# Tuning a nanobody against a DUF4625 protein

The target is a DUF4625 domain-containing protein from a Bacteroidales bacterium: MRKILVITLLLHAVFCFSCKKTEFSPEGPTDVRIRNISGTELVNVSVKIKEEEISFGNIGINETTGYQRFETAFPKAYISAEVNDESLNTGPVDFTYMNYLGQNKITYDVSVENKMIVIKNVTFDSPL

The starting nanobody, numbered sequentially rather than by an antibody scheme: EVQLVESGGGLVQAGGSLRLSCVASGIDVGSYLMAWYRQPPGNERDWVATIGKGRTMYADSVKGRFTVSRDNAKNTLYLQMNSLEPEDTATYYCWDILRDIWGQGTLVTVSS

Predicted starting complex, target first:
Amino acid sequence: MRKILVITLLLHAVFCFSCKKTEFSPEGPTDVRIRNISGTELVNVSVKIKEEEISFGNIGINETTGYQRFETAFPKAYISAEVNDESLNTGPVDFTYMNYLGQNKITYDVSVENKMIVIKNVTFDSPL
Amino acid sequence: EVQLVESGGGLVQAGGSLRLSCVASGIDVGSYLMAWYRQPPGNERDWVATIGKGRTMYADSVKGRFTVSRDNAKNTLYLQMNSLEPEDTATYYCWDILRDIWGQGTLVTVSS
């Protein structure tokens, strides 16, 4: 009984220590959420920043998602979604002259203009 | 439609101060993500500061010396530059990052 309890406690401690290894640096991590200001539902939303792509699922009208952690984030990102059964995206992202958003929680305000997904604003919600 | 106009550049002695202005039309500077960049002579544009709702971030080379502020009544973004050094010599630009609109720039020359 005592040996089993000790093994169980060690296993829980090991699982806690082997959770995510996120190295903090000036570039990140950055916690990202989306606020849908488009006036339409966004279906199967995906955000790609550099080599990292994370799904945000379906986002209702005026809904703000929970945060997803990226290794780094920028004022722009490649965002794709379905709108009225049509696949839309931001187009290619040019990171020239952009700097990282750093160790922050941020909100992308996302809309649809001219059959494209656009980031209308970025808010620094709080430091990490 | 959106226009940004920088001003306040000039010649200043090392250790001196200048305040740059970026007057906006067609947007509300208090609501949108903005940046200050600078282009030293013969070099590429370098990041100076990013200004968003809730926080301002600074490049390490200017942190503690430069301060960004906004005047919503004048729709103007400011860059207060203190303790200027010769390496701060550059053309300074404000940038509406998401609309990809730059001002014309204002030249700052810091002499020894």
């Amino acid at each position: 009984m005592r040996k089993i309890l000790v093994i169980t406690l060690l296993l829980h401690a090991v699982f806690c220590f082997s959770c995510k290894k996120t190295e903090f640096s000036p570039e990140g991590p950055t916690d990202v959420r989306i606020r849908n200001i488009s006036g339409t539902e966004l279906v199967n939303v995906s955000v790609k920043i550099k080599e990292e792509e994370i799904s945000f699922g379906n986002i209702g009208i005026n809904e703000t998602t929970g945060y997803q952690r990226f290794e780094t984030a920028f004022p722009k990102a490649y965002i794709s979604a379905e709108v009225n059964d049509e696949s839309l995206n931001t187009g290619p992202v040019d990171f020239t002259y952009m700097n990282y958003l750093g160790q922050n929680k941020i909100t992308y305000d996302v809309s649809v203009e001219n059959k494209m997904i656009v980031i209308k604003n970025v808010t620094f919600d709080s430091p990490l | 439609e959106v226009q940004l106009v920088e001003s306040g550049g000039g010649l200043v002695q090392a250790g001196g101060s200048l305040r740059l202005s970026c007057v906006a039309s067609g947007i509300d500077v208090g609501s949108y993500l903005m940046a200050w960049y600078r282009q030293p002579p013969g070099n590429e544009r370098d990041w100076v500061a990013t200004i968003g709702k809730g926080r301002t971030m600074y490049a390490d080379s200017v942190k503690g010396r430069f301060t960004v502020s906004r005047d919503n009544a004048k729709n103007t973004l400011y860059l207060q530059m203190n303790s200027l050094e010769p390496e701060d010599t550059a053309t300074y630009y404000c940038w509406d990052i998401l609309r990809d609109i730059w001002g014309q720039g204002t030249l700052v020359t810091v002499s020894s």

All structures and binding outcomes here come from computation, not from experiments.

The first variant changes the binder's CDR2. Following T50→D, the nanobody is predicted to bind more weakly. Threonine rests against the target's F124, while aspartate leaves that ring and only grazes target N99. Nearby contacts shift too, with binder R55 trading target N104 for L101. A charged carboxylate is probably a poor partner for an aromatic ring, and T50 stays.

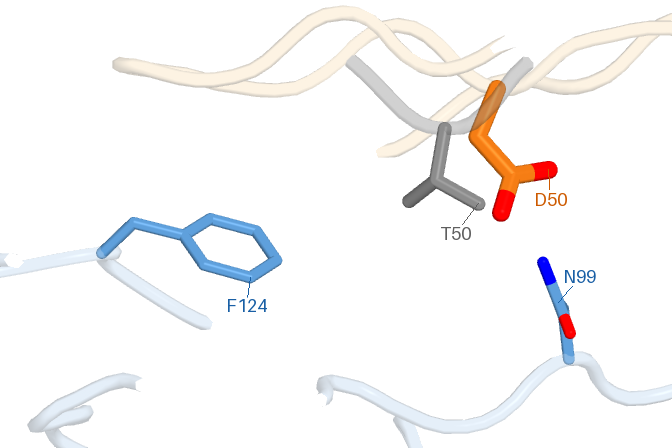
T50→D, with the old side chain in gray, the new one in orange, and target N99 and F124 in blue. Here and below, any dashes link polar atoms that lie close in one sampled model; the text goes by what most predictions agree on, which may be fewer bonds.

With L33→V, G52→Y, R55→K and L98→I, predicted binding weakens sharply, and no reliable bound position emerges. In the starting binder, both leucines touch the target's P75, and R55 hydrogen-bonds to target N104. Reshaping the leucines or adding a bulky ring near target F124 could spoil the fit, but the four effects can't be separated.

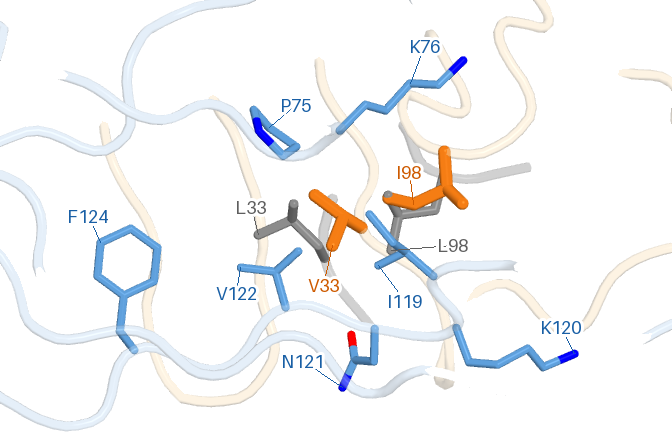
L98→I and L33→V, with target P75, I119, N121, V122 and F124.

What Y32→F, G52→K, K53→R and R55→G do to modelled binding is weaken it greatly, leaving the complex uncertain. Three of these swaps fall in CDR2, where binder K53 makes a backbone-to-backbone hydrogen bond with target F124. That pairing may be sensitive to the loop's shape, though no single swap can be blamed.

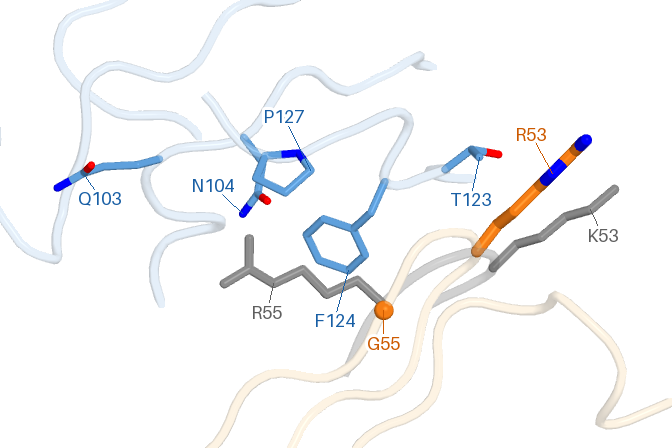
K53→R and R55→G, laid onto the earlier design's pose near target N104, T123 and F124.

Following I97→Y in CDR3, the binder is expected to hold the target far more weakly. Isoleucine makes a compact, nonpolar contact with P75 in a target loop, whereas the tyrosine variant can't be placed with confidence. The longer ring and its polar tip may not fit the space.

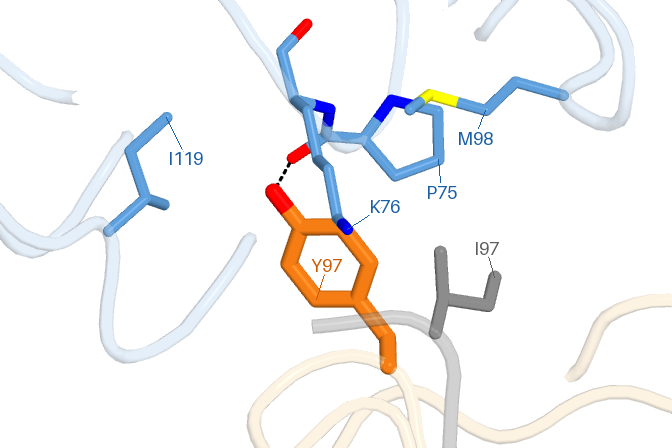
I97→Y beside target P75, K76, M98 and I119.

With S31→Q in CDR1, computed binding holds about steady. Serine and glutamine both make a backbone hydrogen bond to the target's N121, and the longer side chain adds no contact. The starting nanobody remains the best design so far.

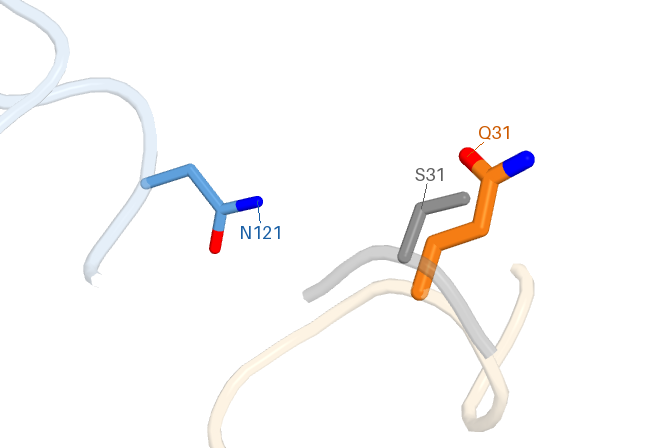
S31→Q next to target N121.

The predicted effect of S31→R is to weaken binding severely. Arginine could in principle keep serine's backbone bond to target N121, yet no dependable complex forms. Since glutamine is tolerated, the trouble may be arginine's greater reach or its positive charge, on a stretch of target that includes K120.

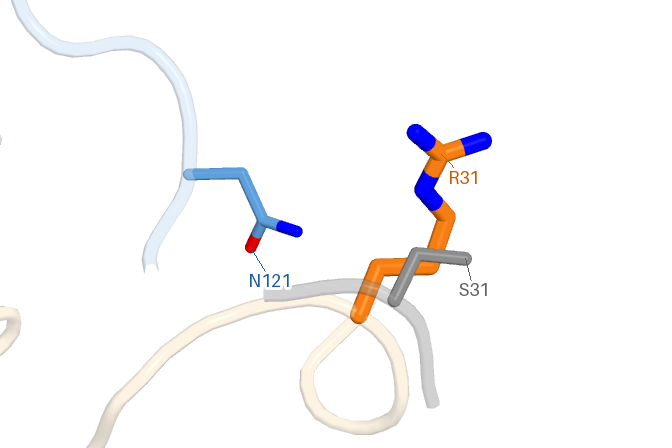
S31→R next to target N121.

Following L33→T in CDR1, the nanobody is predicted to bind much more weakly. Leucine spans a hydrophobic patch formed by the target's P75, V122 and F124. Threonine is shorter and partly polar, so it probably covers that patch poorly, although its own contacts are too uncertain to read.

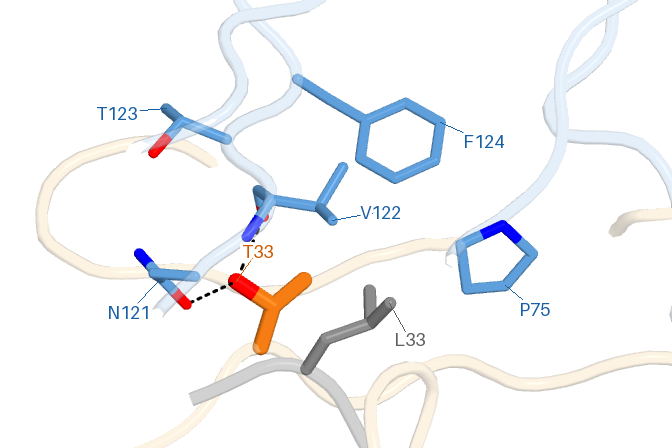
L33→T among target P75, V122 and F124.

With L98→S in CDR3, expected binding falls steeply, and the binder has no clear place on the target. Leucine lies against target P75, I119 and N121, bridging a loop and a strand. A small, polar serine likely gives up most of that buried surface.

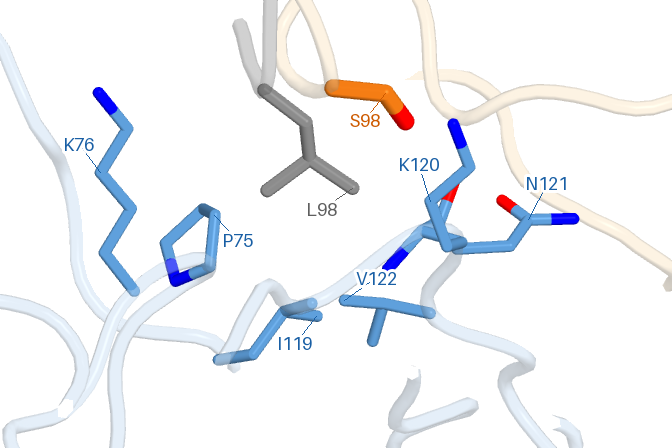
L98→S, overlaid on the earlier design's pose with target P75, I119 and N121.

What K53→H does to predicted binding is cut it sharply. The binder's lysine lies along target T123 while its backbone pairs with F124, and the histidine variant yields no trustworthy arrangement. A rigid ring may be unable to follow the target strand as a flexible chain does.

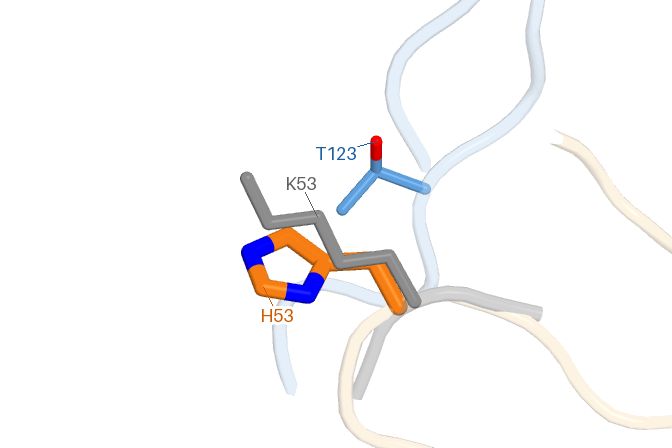
K53→H, overlaid on the earlier design's pose beside target T123.

Following L33→G, modelled binding is far weaker, with no settled complex. Glycine removes the whole side chain that covered target P75, V122 and F124, and it loosens the backbone. Together with the threonine result, this suggests that binder position 33 needs hydrophobic bulk.

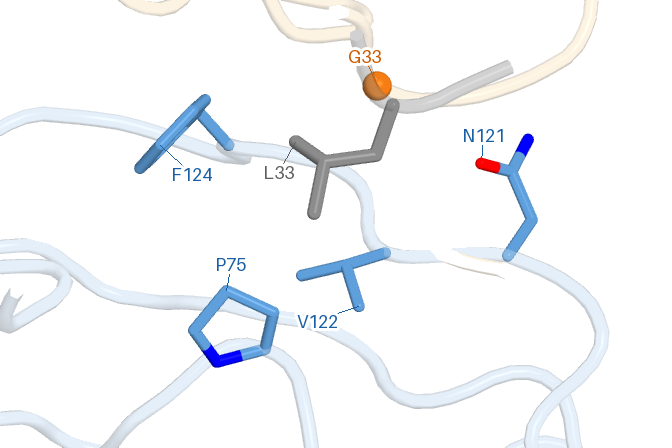
L33→G, laid onto the earlier design's pose with target P75, V122 and F124.

With S31→N, predicted binding improves. Asparagine makes the same backbone hydrogen bond to target N121 as serine, so the contacts don't explain the gain. Its short, neutral amide may simply suit this spot better than serine's hydroxyl or the longer glutamine and arginine. This variant becomes the best design so far, and N31 carries forward.

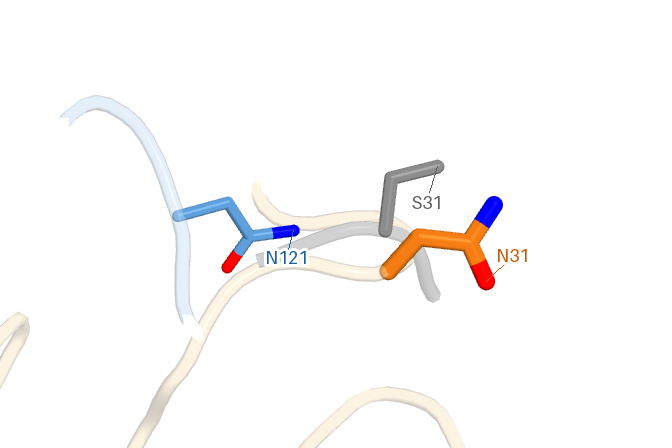
S31→N next to target N121.

What R99→G in CDR3 does to computed binding is weaken it greatly. Neither residue has a lasting contact with the target, though binder Y32 stops leaning on target N121. That hardly accounts for so large a drop. Glycine may make the loop carrying the binder's I97 and L98 too flexible, and R99 is kept.

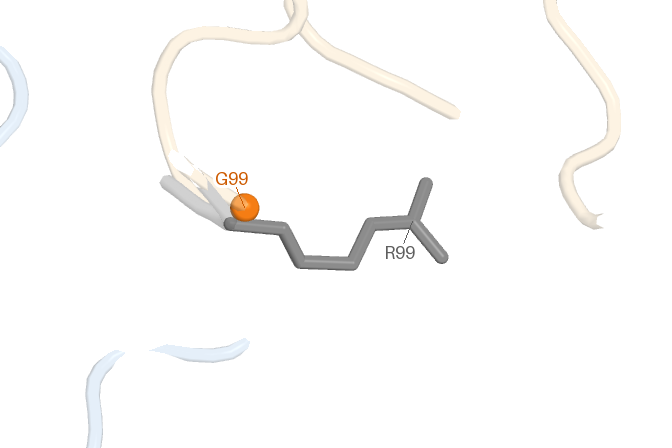
R99→G, with no target residue close enough to be drawn.

Following L33→I, G54→D, M57→Y and I97→L, the binder is expected to bind far more weakly, and its placement becomes unreliable. Before the swaps, binder M57 touches target L101 and F124, G54 skims F124, and L33 and I97 meet target P75. Added charge or bulk near the target's F124 is one possible cause, but this variant doesn't isolate it.

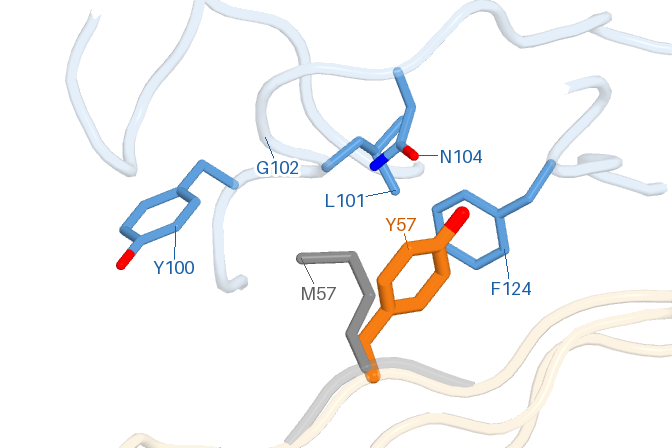
M57→Y, laid onto the earlier design's pose near target Y100, L101 and F124.

With R55→G alone, predicted binding improves. The binder gives up a hydrogen bond to target N104 and most of this position's contact with F124, so the contacts offer no explanation. Perhaps glycine lets CDR2 turn with less strain. The same swap appeared earlier in a much weaker combination, which shows how a group can hide a useful change. G55 joins N31 in the best design so far.

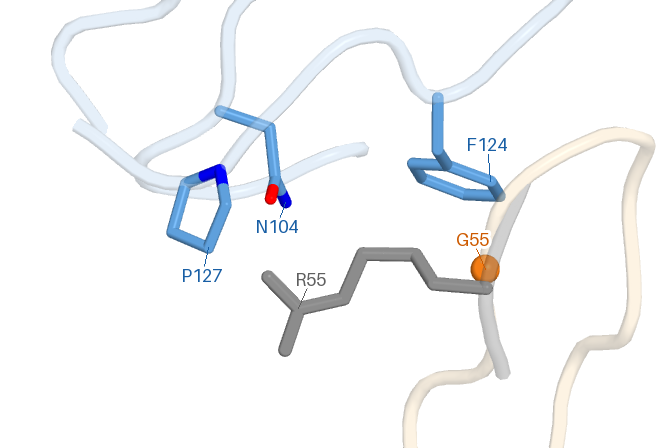
R55→G near target N104, F124 and P127.

The combined effect of K53→Q, G55→D, I97→F and L98→V is a large loss of modelled binding, with no convincing complex. These swaps replace the new glycine and the lysine on target T123, and they resize both CDR3 side chains on target P75. Any of them could be responsible, and none is kept.

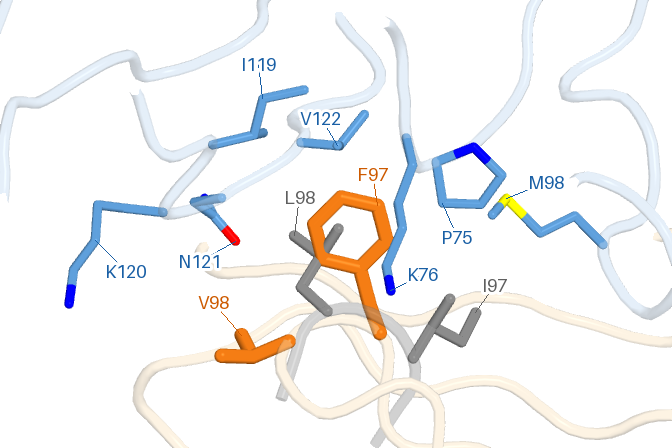
L98→V and I97→F, with target P75, K76, I119 and N121.

Following Y32→S, K53→V, G54→Y and L98→I, the nanobody is predicted to bind much more weakly. The new contacts can't be established, but the old ones include binder K53 against target T123 and F124, and binder L98 against target P75, K76, I119 and N121. Branching closer to the backbone might disturb either site, though the other two swaps may matter as much.

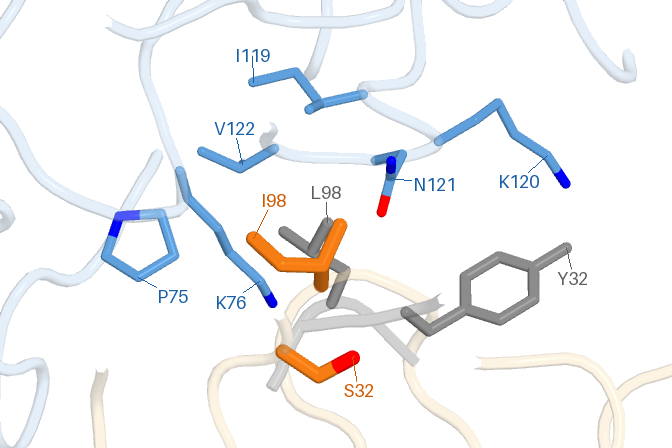
L98→I and Y32→S, with target P75, I119, K120 and N121.

With D28→T, V29→I, L33→I and G52→A, computed binding improves. Binder A52 now presses on target F124, which glycine only brushed. Binder I33 lets go of that ring but keeps target P75, V122 and a backbone bond to N121. Binder positions 28 and 29 make no steady contact before or after.

Elsewhere, binder N31 gains a further hydrogen bond to target N121 and Y32 settles against target K120, while L98 loses target K76. The gain may reflect a closer fit along the target strand, but it belongs to the group as a whole. All four swaps enter the best design so far.

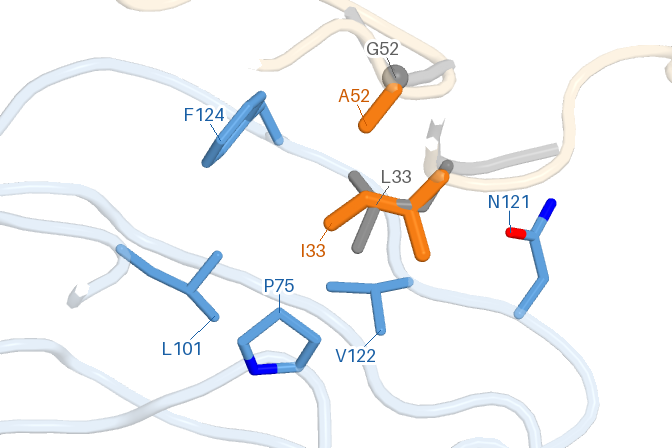
L33→I and G52→A, with target P75, N121, V122 and F124.

What N31→S, I33→L, K53→R and M57→Y do to predicted binding is weaken it drastically, leaving the bound position in doubt. The first two restore starting residues, removing the asparagine that bonds to target N121. The others put bulkier groups where the binder's lysine meets target T123 and its methionine meets target Y100, L101 and F124. Both appeared in earlier weak combinations, but neither is tested alone. The variant is set aside.

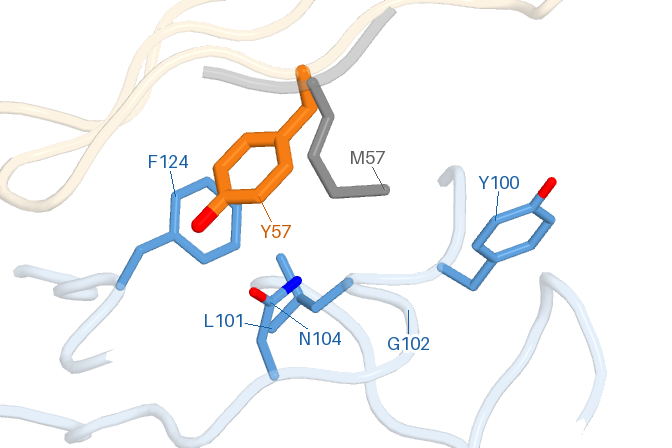
M57→Y, overlaid on the earlier design's pose with target Y100, L101 and F124.

The best design overall carries D28→T, V29→I, S31→N, L33→I, G52→A and R55→G. It has a confidently modelled interface and is predicted to bind far more strongly than the start: EVQLVESGGGLVQAGGSLRLSCVASGITIGNYIMAWYRQPPGNERDWVATIAKGGTMYADSVKGRFTVSRDNAKNTLYLQMNSLEPEDTATYYCWDILRDIWGQGTLVTVSS

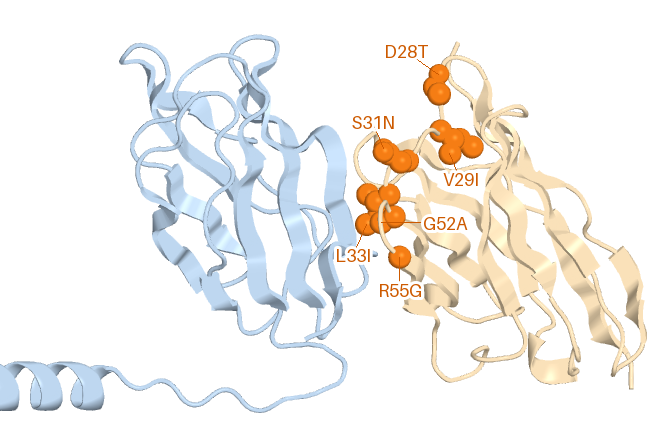
The final complex, with the target in pale blue, the binder in pale orange, and side chains that differ from the start as orange spheres.

Against this target, the predictions favor a binder that hydrogen-bonds to the strand running from I119 to F124 and covers the nonpolar surface beside it. Binder N31 and I33 bond to target N121, and binder K53 pairs its backbone with target F124. Binder I33, I97 and L98 surround target P75, while T50, A52 and M57 gather on target F124. The framework contributes too, with binder Y37, W47 and W102 joining W95 of CDR3 against the target's Y97 to N99 loop, although no swap tests those residues.

On the binder, the favored side chains are a short, neutral amide at 31, sizeable aliphatic groups at 33, 97 and 98, threonine at 50, lysine at 53 and glycine at 55. Alanine at 52 and methionine at 57 also look suitable, on evidence from combined swaps only. The predictions argue against arginine at 31, aspartate at 50, histidine at 53, tyrosine at 97, and small or polar residues at 33 and 98. They also disfavor glycine at 99, a position that seems to matter without steadily touching the target.